Mutating a minibinder against anthranilate synthase component 2

The target is anthranilate synthase component 2 from Alphaproteobacteria, the subunit that releases ammonia from glutamine for tryptophan biosynthesis. The binder is a helical miniprotein of 64 residues.

Target sequence, possibly a single domain: MIILIDNYDSFTFNVFHYLSEIGAKVNVYRNDKITSEEVLEKKPKAIVLSPGPKTPDDAGICLDLIKKNIHLPMLGICLGHQSIAQAYGASIVECDEIMHGKIDQIEHSQHSLFKGVSNIFEATRYHSLIIQNQSLPKEIEVIAKTKKNIIMGIAHKEKNIFGLQFHPESIGTKIGKSILTNFLNIIKYES

Starting binder sequence: QSPFEMVAGSSKADAIKIYEFVQAQYYIRLAELERRGEAAKKQIKALTDWFADFQFFVIDFVNQ

The site on the target comprises a loop (Y8 to F11), a helix (T12, F13, N14, F16 and H17), and strand residues (D6 and V26 to R30), with K25 in an adjoining loop. The binder meets it with helices 2 and 3. All structures and binding outcomes here come from computation rather than experiment. Each trial makes one mutation in the working design, the best binder so far, which changes only when a mutation is kept.

1. F56→D replaces a ring on binder helix 3 that rests against target V28 and R30. With this mutation, the binder is expected to bind less tightly, and F56 stays. The variant cannot be placed reliably on the target. Aspartate is probably too short and polar to cover V28, even with a positive arginine nearby.

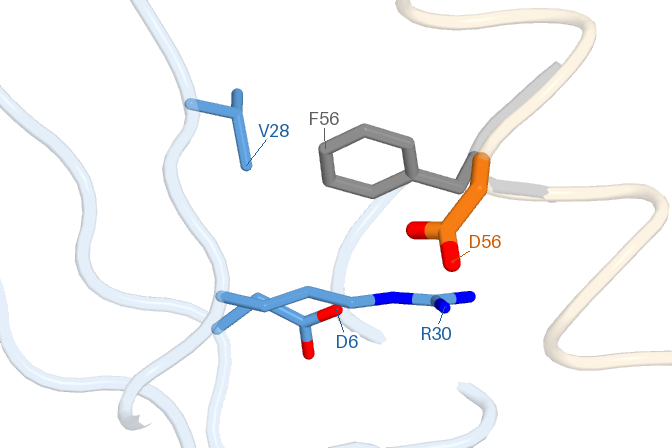
F56→D is overlaid on the earlier design's pose beside target D6, V28 and R30, with the old side chain gray, the new one orange and target residues blue. Here and below, any dashes link polar atoms that lie close in one sampled model; the description keeps to bonds found in a majority of the models.

2. A52→N changes a helix 3 residue whose backbone hydrogen-bonds to target R30. From what the model says, the mutation likely enhances binding, and it is kept. Asparagine preserves that bond and adds one to target S10, suggesting that a small polar side chain suits the edge of this loop.

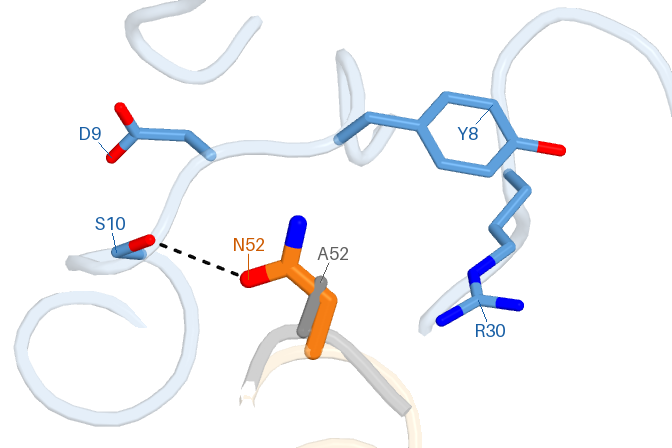
A52→N is shown with target Y8, D9, S10 and R30.

3. N63→W alters the end of helix 3, where asparagine touches target F16 and hydrogen-bonds to K25 and the V26 backbone. The binder is predicted to bind far less avidly, so N63 stays. No dependable binding geometry emerges. The bulky indole plausibly fits poorly and cannot reproduce the amide's hydrogen bonds.

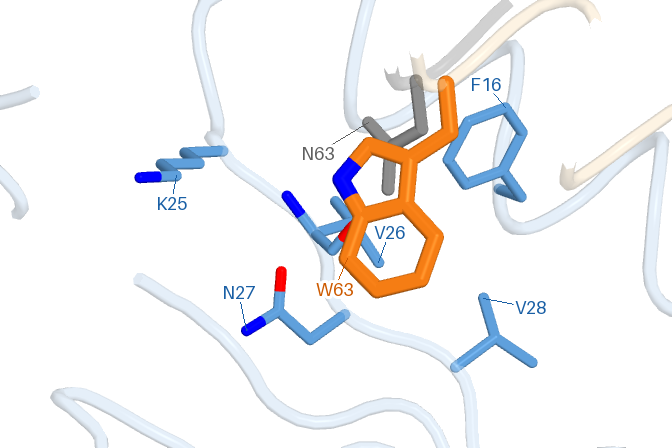
N63→W is shown with target F16 and K25 to V28.

4. E20→Y replaces a helix 2 glutamate that has no lasting contact with the target. In the prediction, this mutant looks like an improvement, and it becomes the working design. Tyrosine lies against target F13 and H17 and hydrogen-bonds to H17. The gain probably comes from bringing an idle position into the interface.

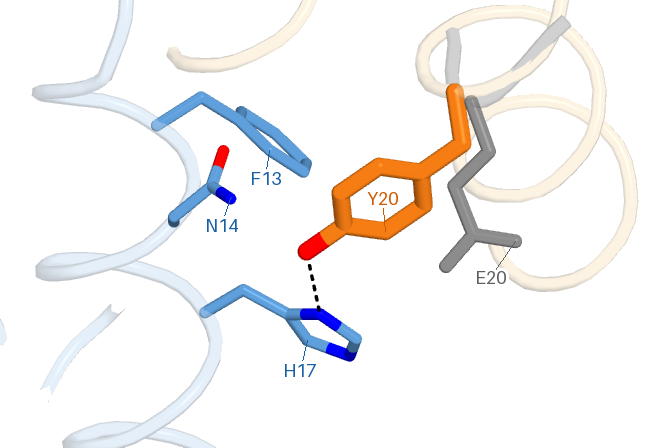
E20→Y is shown with target F13, N14 and H17.

5. Q23→L removes a helix 2 amide that hydrogen-bonds to target N14 and the S10 backbone. The binder is expected to bind less tightly, and Q23 stays. Leucine touches target F11 but makes neither bond. Binder Y19 and Y20 take up bonds to S10 and N14, respectively, while Y20 lets go of target H17. This rearrangement apparently fails to make up for the amide.

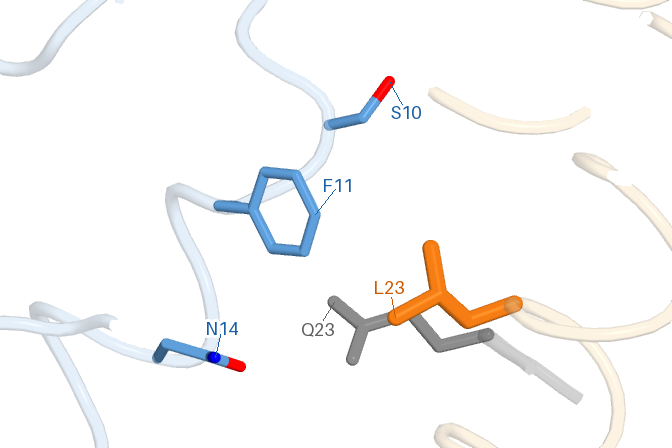
Q23→L is shown with target S10, F11 and N14.

6. Q23→Y puts an aromatic ring in place of the same link between target S10 and N14. According to the model, this likely diminishes binding, and the mutation is dropped. Tyrosine contacts only target F11, and binder Y20 loses its hydrogen bond to target H17. The hydroxyl seems a poor substitute for an amide that reaches two partners.

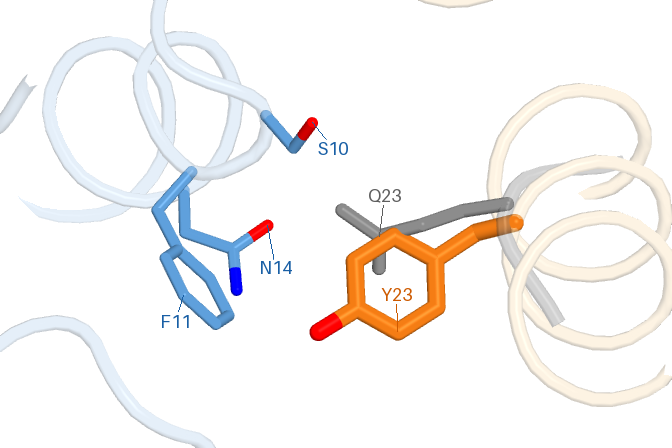
Q23→Y is shown with target S10, F11 and N14.

7. N63→I replaces an asparagine that now touches target F16 and hydrogen-bonds to the V26 backbone. As modelled, the binder may well bind less avidly, so N63 remains. Isoleucine still meets F16, but its hydrocarbon side chain cannot hydrogen-bond to the strand, which probably explains the loss.

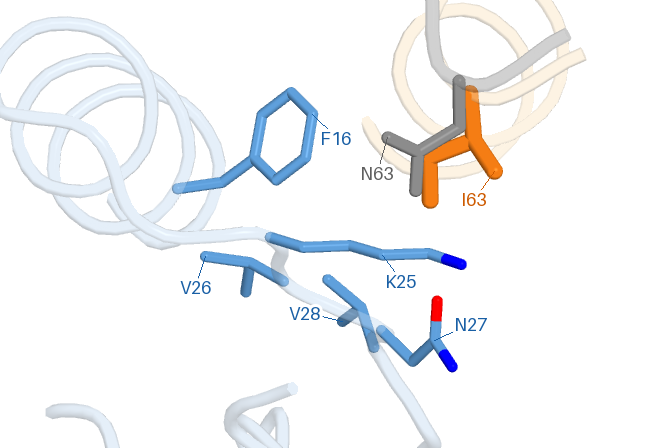
N63→I is shown with target F16 and K25 to V28.

8. I16→Q changes a helix 2 residue nestled against target F13 and H17. The mutant looks like a step backward in predicted binding and is set aside. Glutamine keeps both contacts and even hydrogen-bonds to H17, so the contacts alone do not explain the result. Shielding a polar amide from water may cost more than the bond returns.

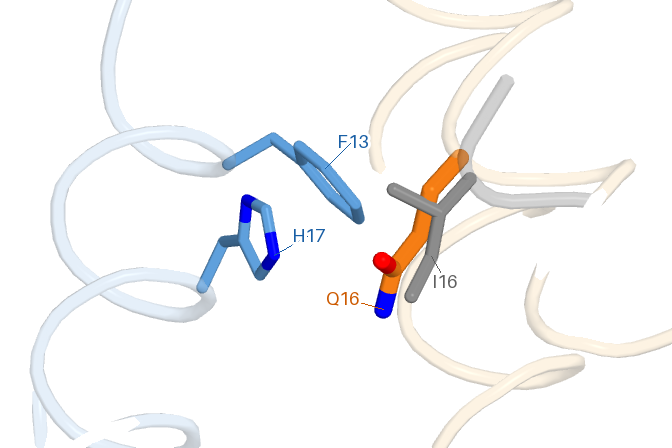
I16→Q is shown with target F13 and H17.

9. N63→M puts a flexible, nonpolar side chain where asparagine meets target F16 and the V26 backbone. The binder is expected to bind less tightly, and the working design stands. Methionine spreads over target F16, N27 and V28 but gives up the V26 bond. That bond appears to be worth more than wider packing.

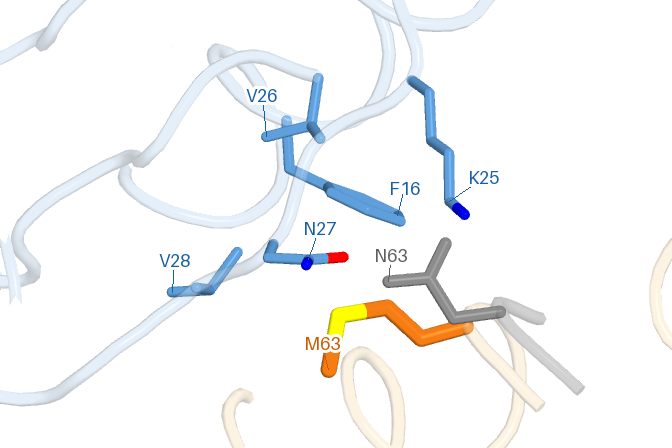
N63→M is shown with target F16 and K25 to V28.

10. F56→Y adds a hydroxyl to the ring lying against target V28 and R30. The model indicates that this likely weakens binding, so F56 stays. Tyrosine retains both contacts and also touches and hydrogen-bonds to target D6, while binder N52 loses its backbone bond to R30. Accommodating the hydroxyl may shift the helix unfavorably.

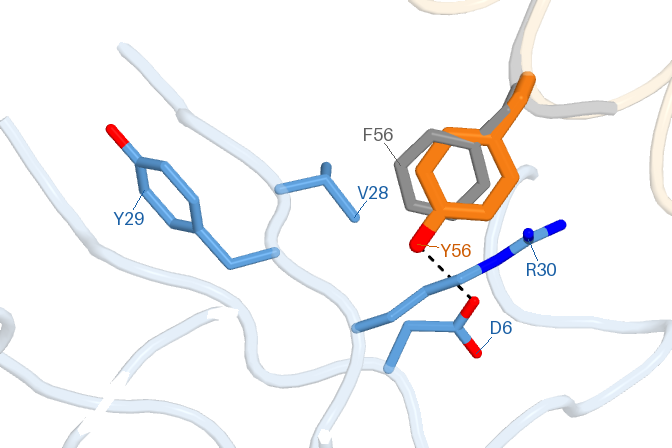
F56→Y is shown with target D6, V28, Y29 and R30.

11. I16→R introduces a charge where isoleucine meets target F13 and H17. By the prediction, the binder may well hold the target less avidly, and I16 stays. Arginine touches the same two residues, so no lost contact accounts for this. Taken with I16→Q, the result suggests a preference for a nonpolar side chain.

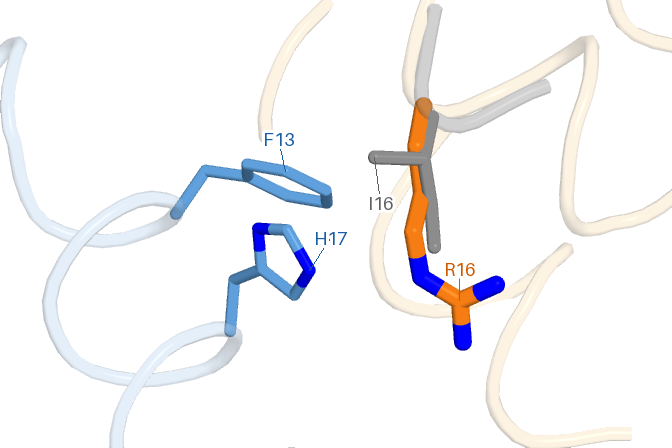
I16→R is shown with target F13 and H17.

12. Y27→H shrinks a helix 2 ring that leans on target F11. This mutant looks like a step forward in computed binding, and it is kept. Histidine holds the F11 contact and hydrogen-bonds to target S10. Binder Y20 also gains contact with target N14, and binder Y26 with S10. The smaller ring may let helix 2 settle more snugly.

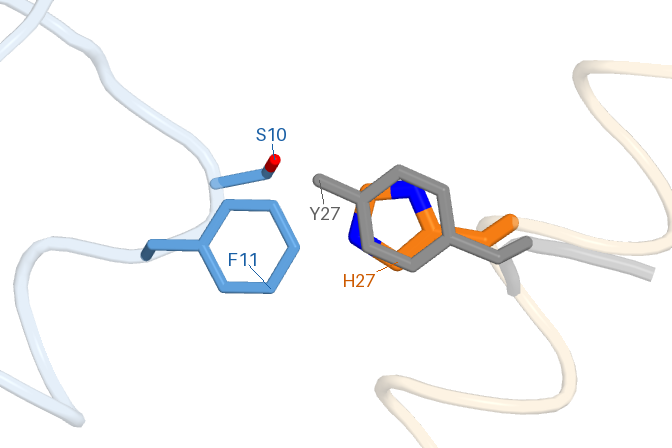
Y27→H is shown with target S10 and F11.

13. I59→D replaces a helix 3 residue seated among target F13, F16 and V28. The binder is expected to bind far less tightly, and I59 stays. The model finds no trustworthy arrangement of the complex. Aspartate would remove hydrophobic packing and press a charge against a nonpolar patch, a likely double penalty.

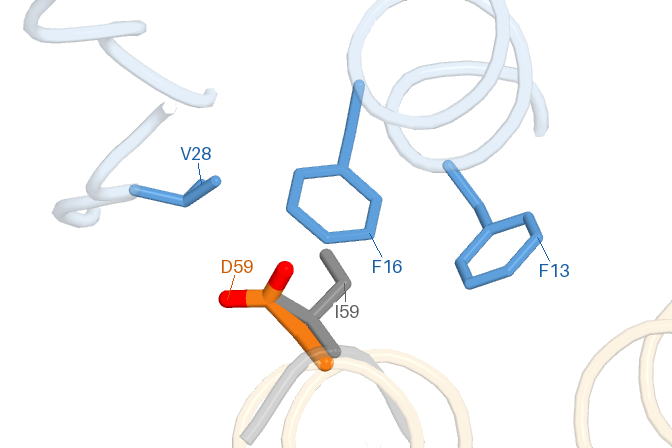
I59→D is overlaid on the earlier design's pose beside target F13, F16 and V28.

14. I59→F places a larger hydrophobic group against the same target residues, F13, F16 and V28. From what the model says, this likely reduces binding, and the mutation is dropped. Phenylalanine keeps all three contacts and adds target T12, which leaves the decline unexplained. The flat ring may fit less comfortably than branched isoleucine.

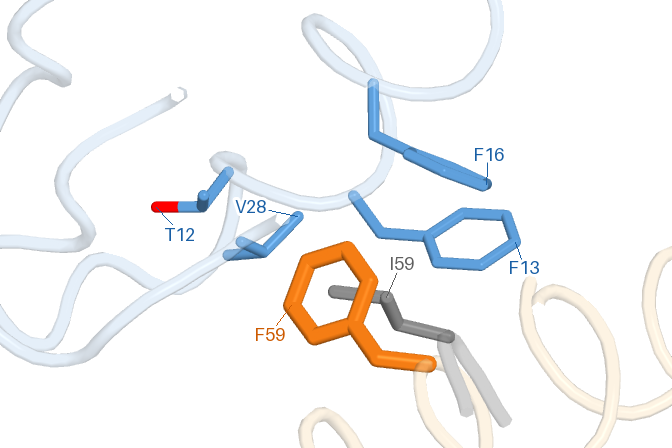
I59→F is shown with target T12, F13, F16 and V28.

15. Q23→N shortens the side chain that hydrogen-bonds to target N14 and the S10 backbone and now also touches F11. The modelled binder may well bind less avidly, so Q23 remains. Asparagine keeps only the S10 bond. All three replacements at this position lose its bond to N14, suggesting that glutamine's reach matters along with its amide.

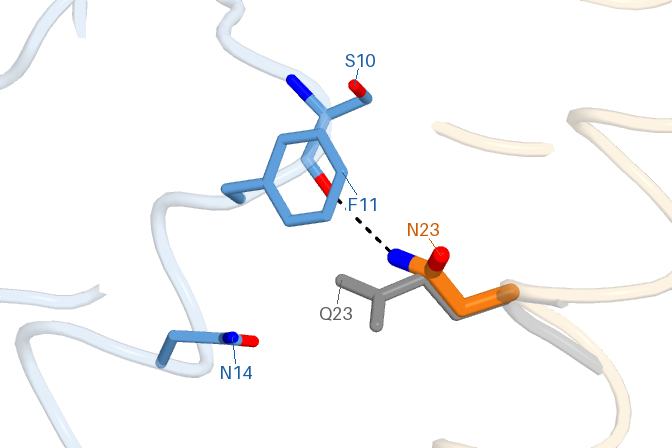
Q23→N is shown with target S10, F11 and N14.

16. N52→Y enlarges a residue whose only steady contact is now its backbone hydrogen bond to target R30. In predicted binding the mutant looks like a wash, and N52 stays. Tyrosine retains that bond, lies against target Y8 and D9, and hydrogen-bonds to the Y8 backbone. Why these additions bring no clear benefit is not evident from the contacts.

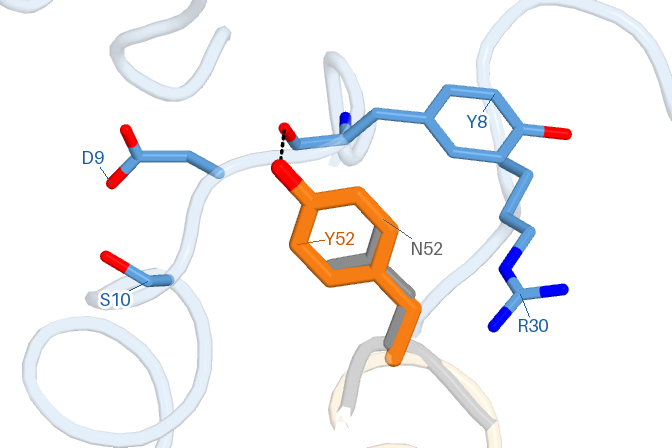
N52→Y is shown with target Y8, D9, S10 and R30.

17. Y19→R replaces a helix 2 ring resting on target F13. The binder is expected to bind much less tightly, and Y19 stays. Arginine still touches F13 and hydrogen-bonds to target N14 and the S10 backbone, but binder Y20 loses its N14 contact and binder H27 its S10 bond. The charged group probably disturbs its neighbors and covers F13 less well than a ring.

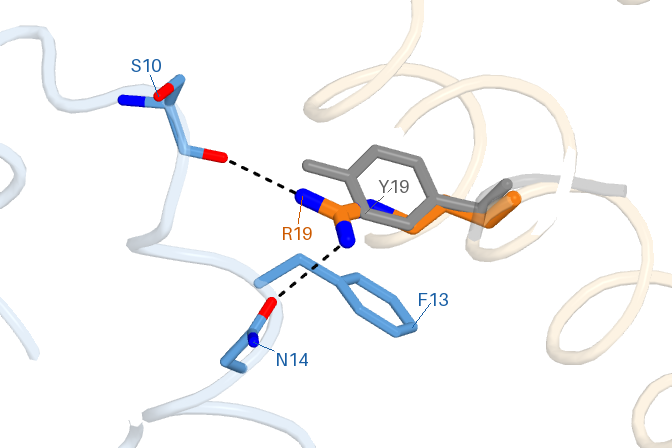
Y19→R is shown with target S10, F13 and N14.

18. Y20→E restores the starting residue where tyrosine touches target F13, N14 and H17 and hydrogen-bonds to H17. The model suggests that this likely diminishes binding, so Y20 stays. Glutamate again finds no stable partner, supporting the inference from trial 4 that the tyrosine's contacts matter.

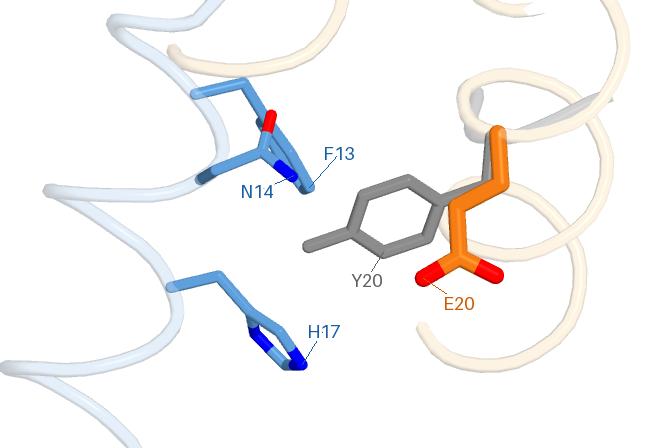
Y20→E is shown with target F13, N14 and H17.

The best design overall carries E20→Y, Y27→H and A52→N. It is predicted to bind far better than the starting binder, and its interface is modelled with confidence.

Final binder sequence: QSPFEMVAGSSKADAIKIYYFVQAQYHIRLAELERRGEAAKKQIKALTDWFNDFQFFVIDFVNQ

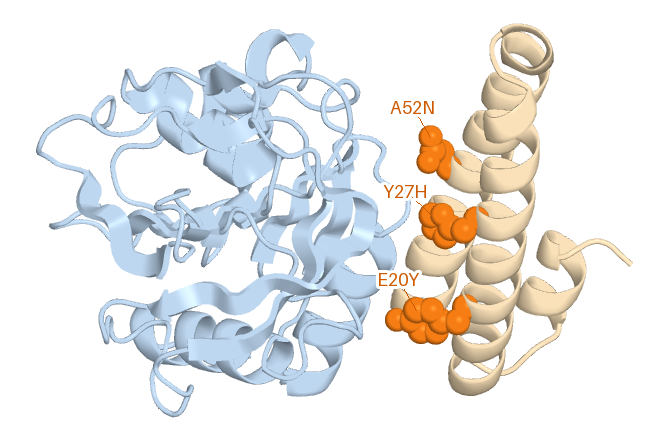
The final complex is shown with the target pale blue, the binder pale orange and the side chains that differ from the start as orange spheres.

The predictions favor a binder that covers target F13, F16 and V28 with well-fitted hydrophobic side chains: isoleucine at binder positions 16 and 59, phenylalanine at 56, and tyrosine at 19 and 20, the latter also hydrogen-bonding to target H17. Around this patch they favor neutral polar groups of suitable length. Binder Q23 spans target S10 and N14, binder H27 bonds to S10, and binder N63 bonds to target K25 and the V26 backbone. At binder position 52, asparagine is preferred to alanine, although its S10 bond does not persist, and tyrosine does about as well. Binder Q55 bonds to the backbone of target D9, T12 and F13, and binder D53 forms a salt bridge with target R30, but no trial tests either.

The predictions argue against the charged residues tried at binder positions 16, 19, 20, 56 and 59, against extra bulk at 56 and 59, and against trading the amides at 23 and 63 for hydrophobic packing. They favor added contacts mainly where the existing fit and hydrogen bonds survive.